The target is the helix-turn-helix domain of an XRE-family DNA-binding transcriptional regulator from an unclassified Streptomyces.

Target sequence: MLCVDMDKVLKRARSKGIETIPDLAVQTGLSEPTLYRLANGNEPSLPTVWRIARLLGARIESILLEVPTVPGAEADGAPHQRKRPAARRQRTSA

Starting binder, a 76-residue minibinder: MSDDDEMVEEIKEAFEDFLEEVKERNGKTPKVAEKKFKKFLKAIKKGNMTQSEVLRKFIKIMRAVEKIIAKEKKKE

Structure prediction before any mutation:
Amino acid sequence: MLCVDMDKVLKRARSKGIETIPDLAVQTGLSEPTLYRLANGNEPSLPTVWRIARLLGARIESILLEVPTVPGAEADGAPHQRKRPAARRQRTSA
Amino acid sequence: MSDDDEMVEEIKEAFEDFLEEVKERNGKTPKVAEKKFKKFLKAIKKGNMTQSEVLRKFIKIMRAVEKIIAKEKKKE
């Protein structure tokens, strides 16, 4: 499964003055919920990845990660129950 | 109108952006690229591809186009 490497995206975006997901949303034209879903490891759509890559001037494969199939990840119809969890606090900021 | 139709339109726009960039840099777009793109859209419209499969195929097509262009530049 492919996911967006949001840490890498934000690192590259810093040179453009973009430090937060809300700033990235403004610059890409994507919604904040879309970007937060990517940060949580949800499977991205091609249009979403394309907009991010275009903004950064990056190849789209350079901002993607191959993620091993995780049993819970395939339950995209089911909410991520274990994220319960402080899903928005899996990182130091939400 | 279905959600799949909207996604297909956005993907079409992304591919058109890519082909436009190729044309600007190289003066032309390889005909193979347009063929691959048309097949890609048909597969997506059938609704039998996951988002990761769509992404992988798009990357594969872009790599193939860049490879063809790189070969032509070296000979020219």

The site centres on a target helix bearing L46, P47 and W50, with L2 and I60 nearby and charged residues such as E43, R51 and R54 around them. The binder faces it mainly with helices 1 and 3. All structures and outcomes here are computed, so they describe predicted binding rather than anything measured.

Every mutation is in the binder, and each mutant is built on the incumbent, the best design so far.

## Mutant 1: I11F, M62A

I11 rests against the target's L46 and P47, and M62 against its I60. Predicted affinity holds about steady. F11 keeps both partners while A62 makes no lasting contact, suggesting that the methionine is dispensable.

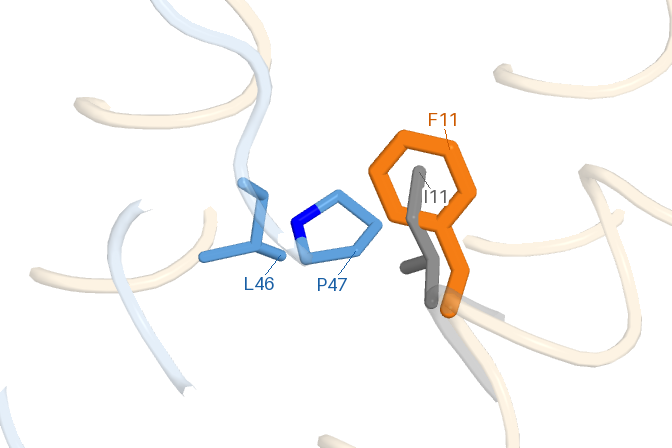
I11F beside target L46 and P47, with the old side chain gray, the new one orange and target residues blue. In every panel, a dashed line is a polar contact in that particular model; the text goes by what most predictions agree on, which may be fewer bonds.

## Mutant 2: S52D, R63S

S52 hydrogen-bonds to target E43 and the backbone of target L2; R63 only grazes the target's R59 and E61. The prediction hardly moves. D52 retains the bonds involving backbone atoms, which may offset placing an acid near E43. S63 loses touch with the target.

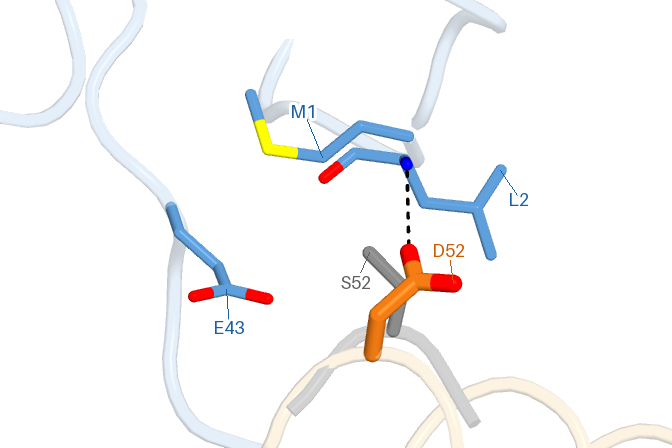
S52D with target M1, L2 and E43.

## Mutant 3: E10G, E21D

E10 leans on target P47, and E21 forms a salt bridge with target R54. The mutant is level with the incumbent in the prediction. G10 only brushes P47 and the shorter D21 loses the bridge, so neither original contact seems essential.

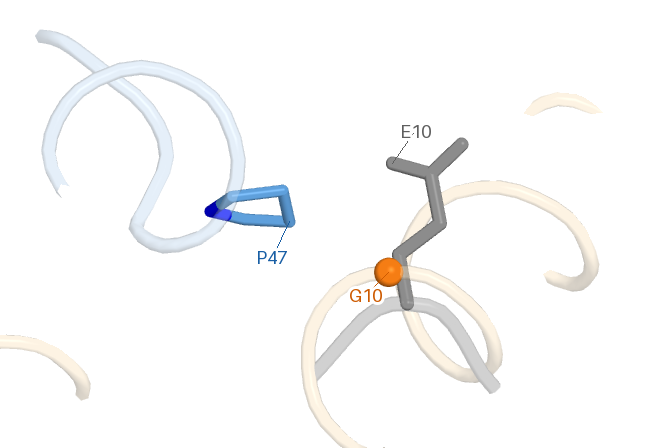
E10G next to target P47.

## Mutant 4: T50I, S52R

T50, in a binder loop, skims target E43, while S52 bonds to the target's E43 and L2. This mutant is predicted to bind more weakly. I50 has no steady partner, and R52 reaches target M1 but loses L2, keeping one backbone bond with E43. Arginine may be too bulky here.

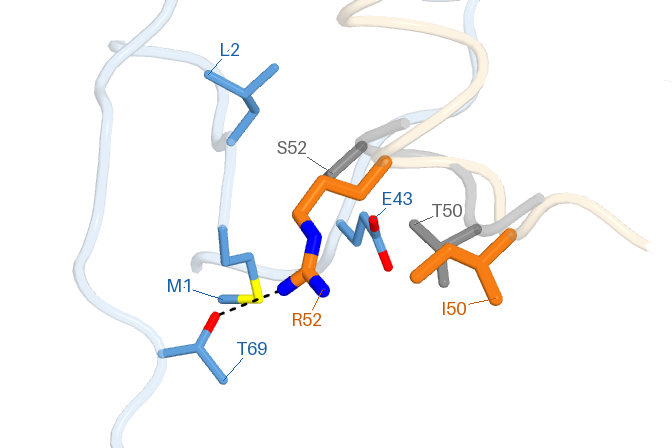
S52R and T50I with target M1, L2, E43 and T69.

## Mutant 5: Q51N, R56P, E66L

Q51 lies against target E43 and S45. R56 touches target L2 and pairs with target E66, while the binder's own E66 pairs with target R59. Predicted affinity falls sharply, and no reliable binding arrangement emerges. Proline within helix 3 is a plausible culprit because it breaks backbone hydrogen bonding, though two salt-bridging residues also go.

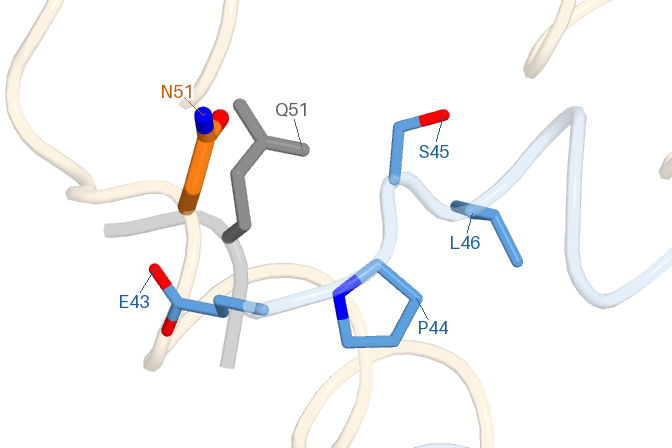
Q51N laid onto the earlier design's pose, with target E43, P44, S45 and L46.

## Mutant 6: E10I, F58Y

E10 touches target P47, and F58 nestles among the target's L46, W50 and I60. The result is a poorer predicted binder. The binder shifts: I10 meets L46, P47 and W50, while Y58 keeps only I60. The hydroxyl may suit this greasy spot badly, or I10 may pull helix 1 out of place.

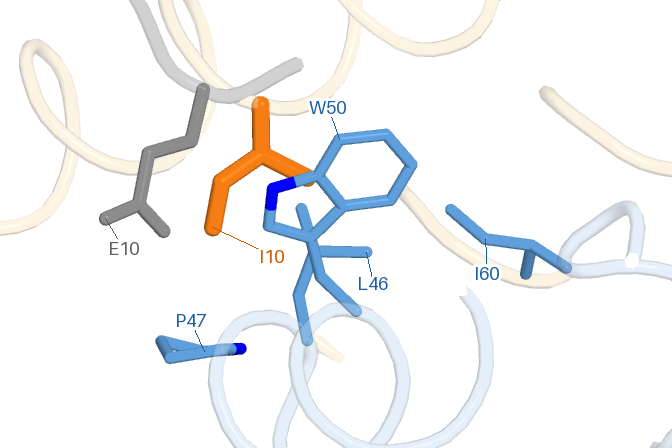
E10I with target L46, P47, W50 and I60, the old binder laid onto the new pose.

## Mutant 7: S2I, L55I

S2 has no steady target contact; L55 sits among target L2, P44, L46 and V49. The pair comes out ahead in the prediction and becomes the incumbent. I2 remains uninvolved. I55 gives up V49, but binder Q51 gains a hydrogen bond to the backbone of target L46, and binder M7 meets target S45. Isoleucine's earlier branch may seat helix 3 better, though neither mutation is tested alone.

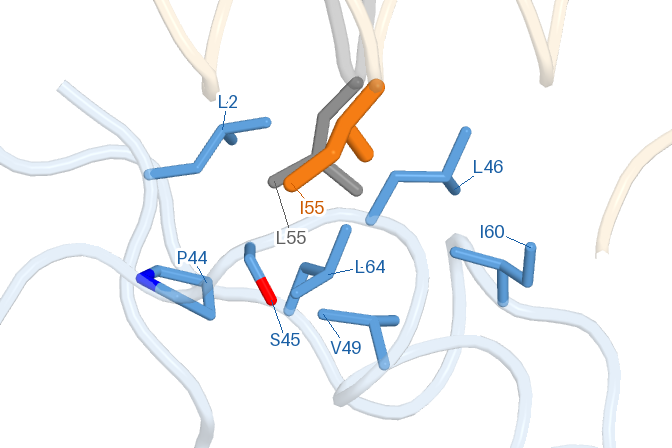
L55I among target L2, P44, S45, L46, V49, I60 and L64.

## Mutant 8: E10I, Q51L

E10 contacts target P47. Q51 touches target E43 and S45 and bonds to the backbone of L46. This mutant is a far poorer predicted binder, and its placement on the target is uncertain. Leucine's side chain cannot hydrogen-bond and may be ill-suited to these polar neighbours, but E10I could share the blame.

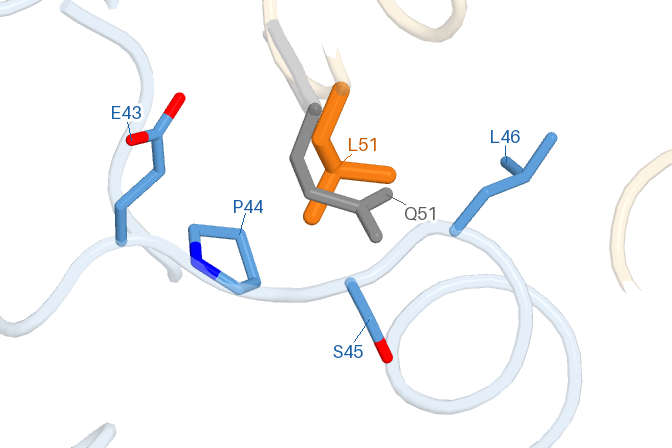
Q51L with target E43, P44, S45 and L46.

## Mutant 9: A14E, F58A

A14 faces target W50, and F58 spans the target's L46, W50 and I60. Together these mutations are expected to reduce affinity. E14 gains a salt bridge to target R54, but A58 reaches only L46, and binder D17 and F18 lose W50. The new bridge apparently cannot make up for so much missing packing.

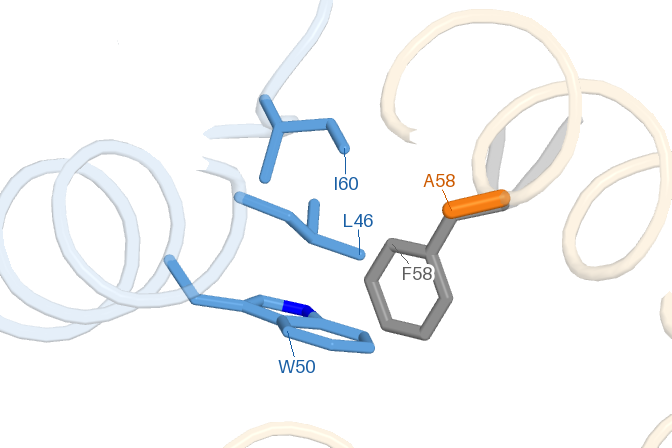
F58A with target L46, W50 and I60.

## Mutant 10: A14V, F15V

A14 touches only W50 on the target, and F15 has no regular partner there. Predicted affinity rises, and both valines join the incumbent. V14 contacts target L46, P47 and W50, while V15 stays out of the interface. Valine probably fills nonpolar space that alanine leaves open, although F15V could help indirectly.

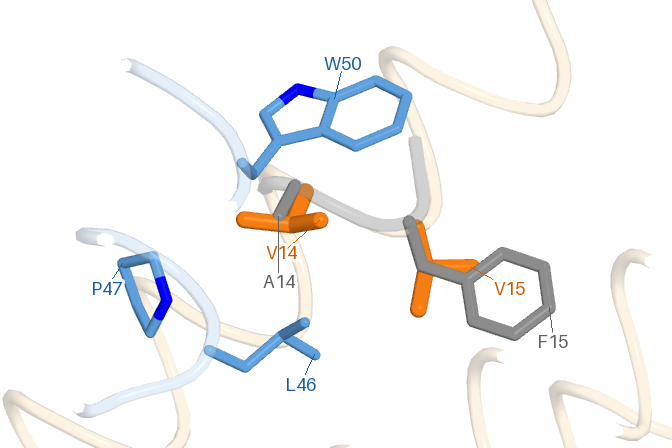
A14V and F15V with target L46, P47 and W50.

## Mutant 11: S52W, M62N, R63K

S52 bonds to target L2 and E43, M62 touches target I60, and R63 grazes target E61. The trio comes out behind in the prediction. W52 rests on L2 without hydrogen bonds, and binder R56 loses L2. N62 lets go of I60, and K63 changes little. As with arginine, bulk at position 52 may be the trouble.

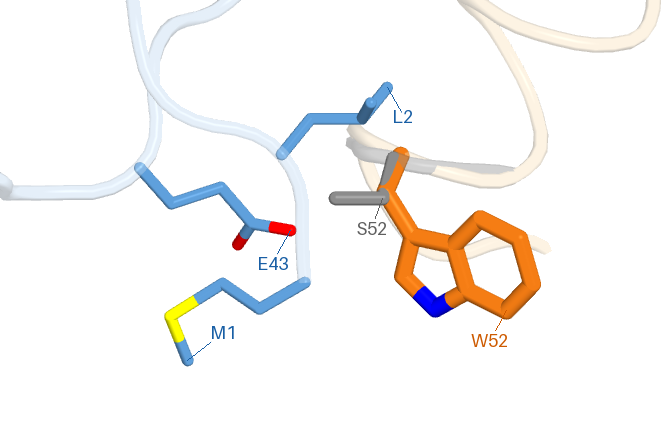
S52W with target M1, L2 and E43.

## Mutant 12: V54F, I55V, I59N

V54 touches target L46; I55 contacts target L2, P44, S45 and L46; I59 lies against target I60 and E61. The mutant is predicted to bind far more weakly, with no dependable docked structure. Enlarging one residue, shrinking another and making a third polar probably spoils the fit of helix 3, but their effects cannot be separated.

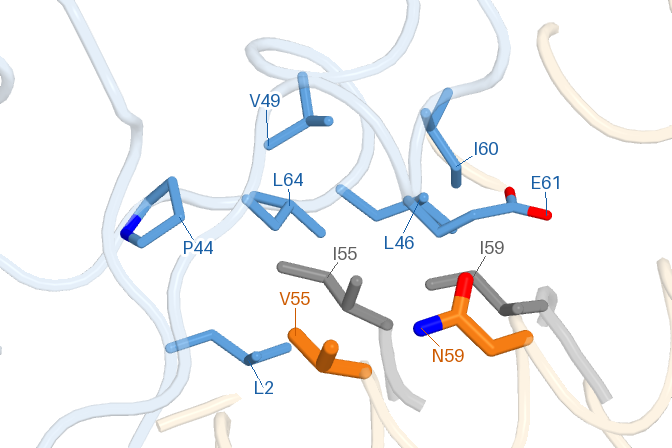
I55V and I59N laid onto the earlier design's pose, with target L2, P44, L46, V49, I60, E61 and L64.

## Mutant 13: V14Y, I59M

V14 sits against the target's L46, P47 and W50, and I59 against its I60 and E61. Predicted affinity drops steeply. Y14 hydrogen-bonds to target R51 but loses L46, and binder D17 and E21 lose W50. M59 keeps its partners and adds target L64. Tyrosine may be large enough to prop helix 1 away, though I59M is not cleared.

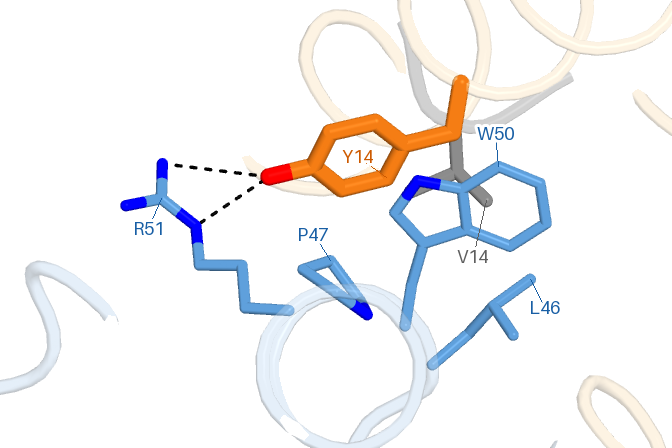
V14Y with target L46, P47, W50 and R51.

## Mutant 14: Q51N, S52D, M62S

Q51 bonds to the backbone of target L46, S52 bonds to target L2 and E43, and M62 touches target I60. Predicted binding is essentially unchanged. N51 loses its bond but stays against target E43 and S45, D52 keeps the backbone bonds, and S62 loses I60. Asparagine seems acceptable at 51, pointing suspicion in mutant 5 toward the other mutations.

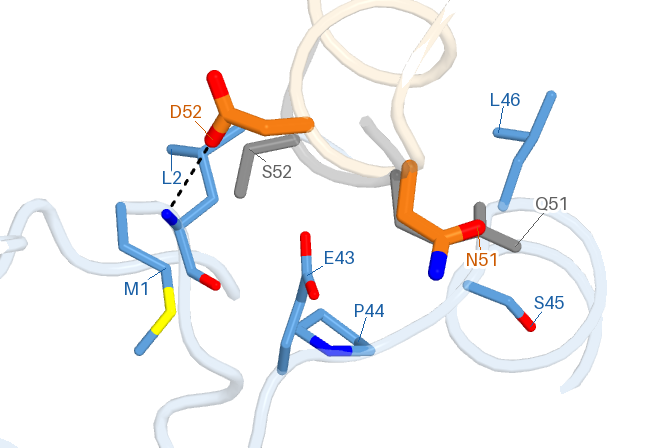
Q51N and S52D with target M1, L2, E43, P44, S45 and L46.

## Mutant 15: I11A, F58M

I11 touches target P47, and F58 contacts target L46, W50 and I60. The prediction puts mutant and incumbent about even. A11 just brushes L46 and M58 keeps only L46, but binder M62 now reaches W50 and binder I55 reaches target V49. Methionine may preserve enough nonpolar bulk for its neighbours to compensate.

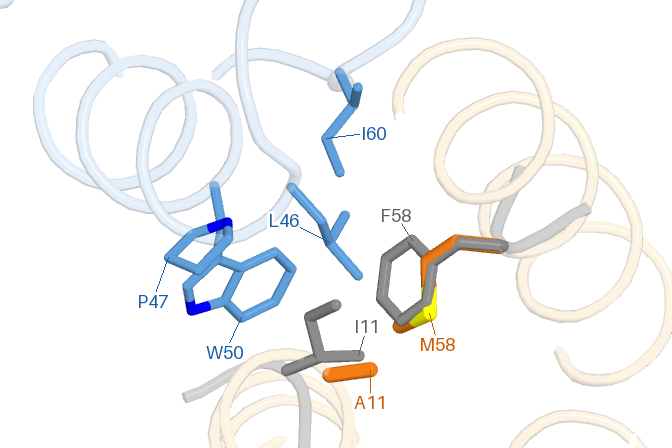
F58M and I11A with target L46, P47, W50 and I60.

## Mutant 16: I11L, F18E

I11 rests on target P47 and F18 on target W50. This is a poorer predicted binder. L11 adds target L46, while E18 trades packing against W50 for a hydrogen bond. Since position 11 has tolerated both larger and smaller residues, losing the ring at 18 is the likelier cause.

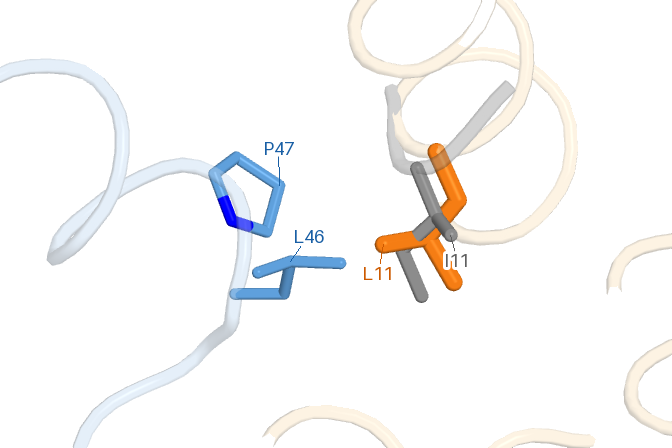
I11L beside target L46 and P47.

## Mutant 17: D17H, S52A

D17 lies against target W50, and S52 bonds to target L2 and E43. Predicted affinity stays much the same. H17 adds a hydrogen bond to W50 and contact with target R54, while A52 simply touches L2. Either gain and loss cancel, or the serine's bonds matter little.

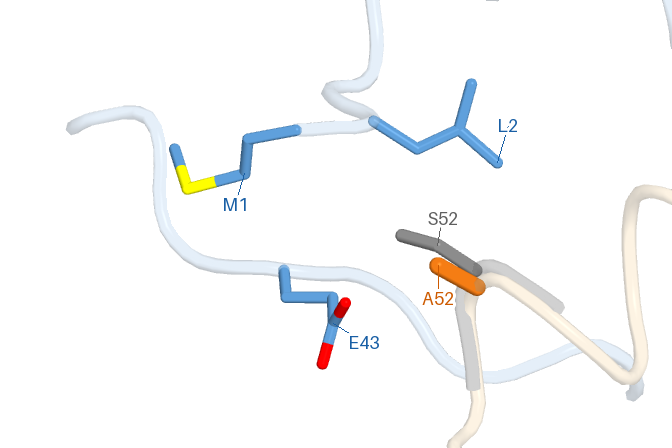
S52A with target M1, L2 and E43.

## Mutant 18: M1S, D17E, S52E

The binder's M1 has no steady target contact, D17 touches target W50, and S52 bonds to target L2 and E43. These mutations are expected to enhance affinity, and all are kept. S1 remains uninvolved. E17 hydrogen-bonds to W50 and forms a salt bridge with target R51. E52 loses the serine's bonds and lies against target M1 and L2, near the like-charged E43. Glutamate's extra reach at 17 is a plausible explanation, but is not isolated.

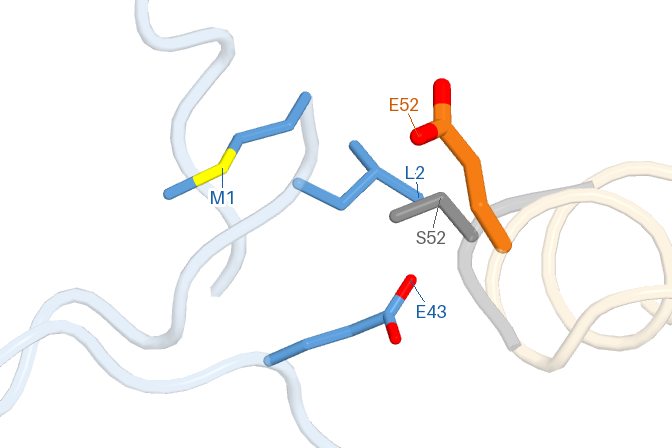
S52E with target M1, L2 and E43.

## What this target wants

Mutant 18 is the best design overall and a far better predicted binder than the start, carrying M1S, S2I, A14V, F15V, D17E, S52E and L55I.

Final sequence: SIDDDEMVEEIKEVVEEFLEEVKERNGKTPKVAEKKFKKFLKAIKKGNMTQEEVIRKFIKIMRAVEKIIAKEKKKE

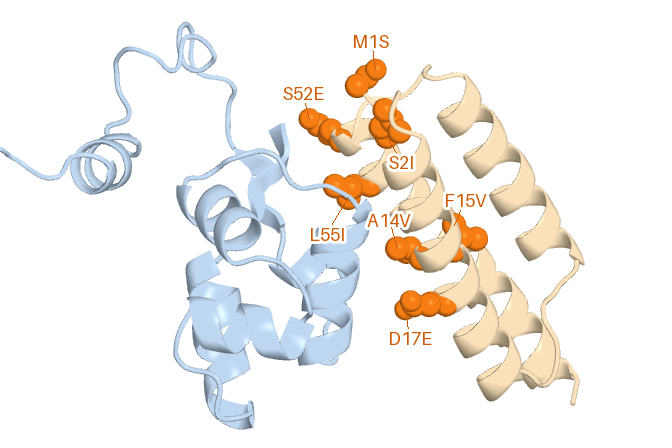
The final complex, with the target pale blue, the binder pale orange and side chains that differ from the start as orange spheres.

Mutations always come in groups here, so preferences at single positions are inferences. The predictions favor close nonpolar packing over the target's L46, P47, W50 and I60. On binder helix 1, that means a compact valine at 14 and phenylalanine at 18, with glutamate at 17 reaching target W50 and R51. On helix 3, they favor valine at 54, isoleucine at 55 and 59, phenylalanine or methionine at 58, and a polar amide at 51. Binder positions 11 and 62 look forgiving, and 52 accepts small or acidic residues.

The predictions argue against bulky arginine or tryptophan at 52, tyrosine at 14, alanine or tyrosine at 58, leucine at 51, isoleucine at 10 and proline within helix 3. New polar bonds look most useful when the nonpolar packing around target W50 stays intact.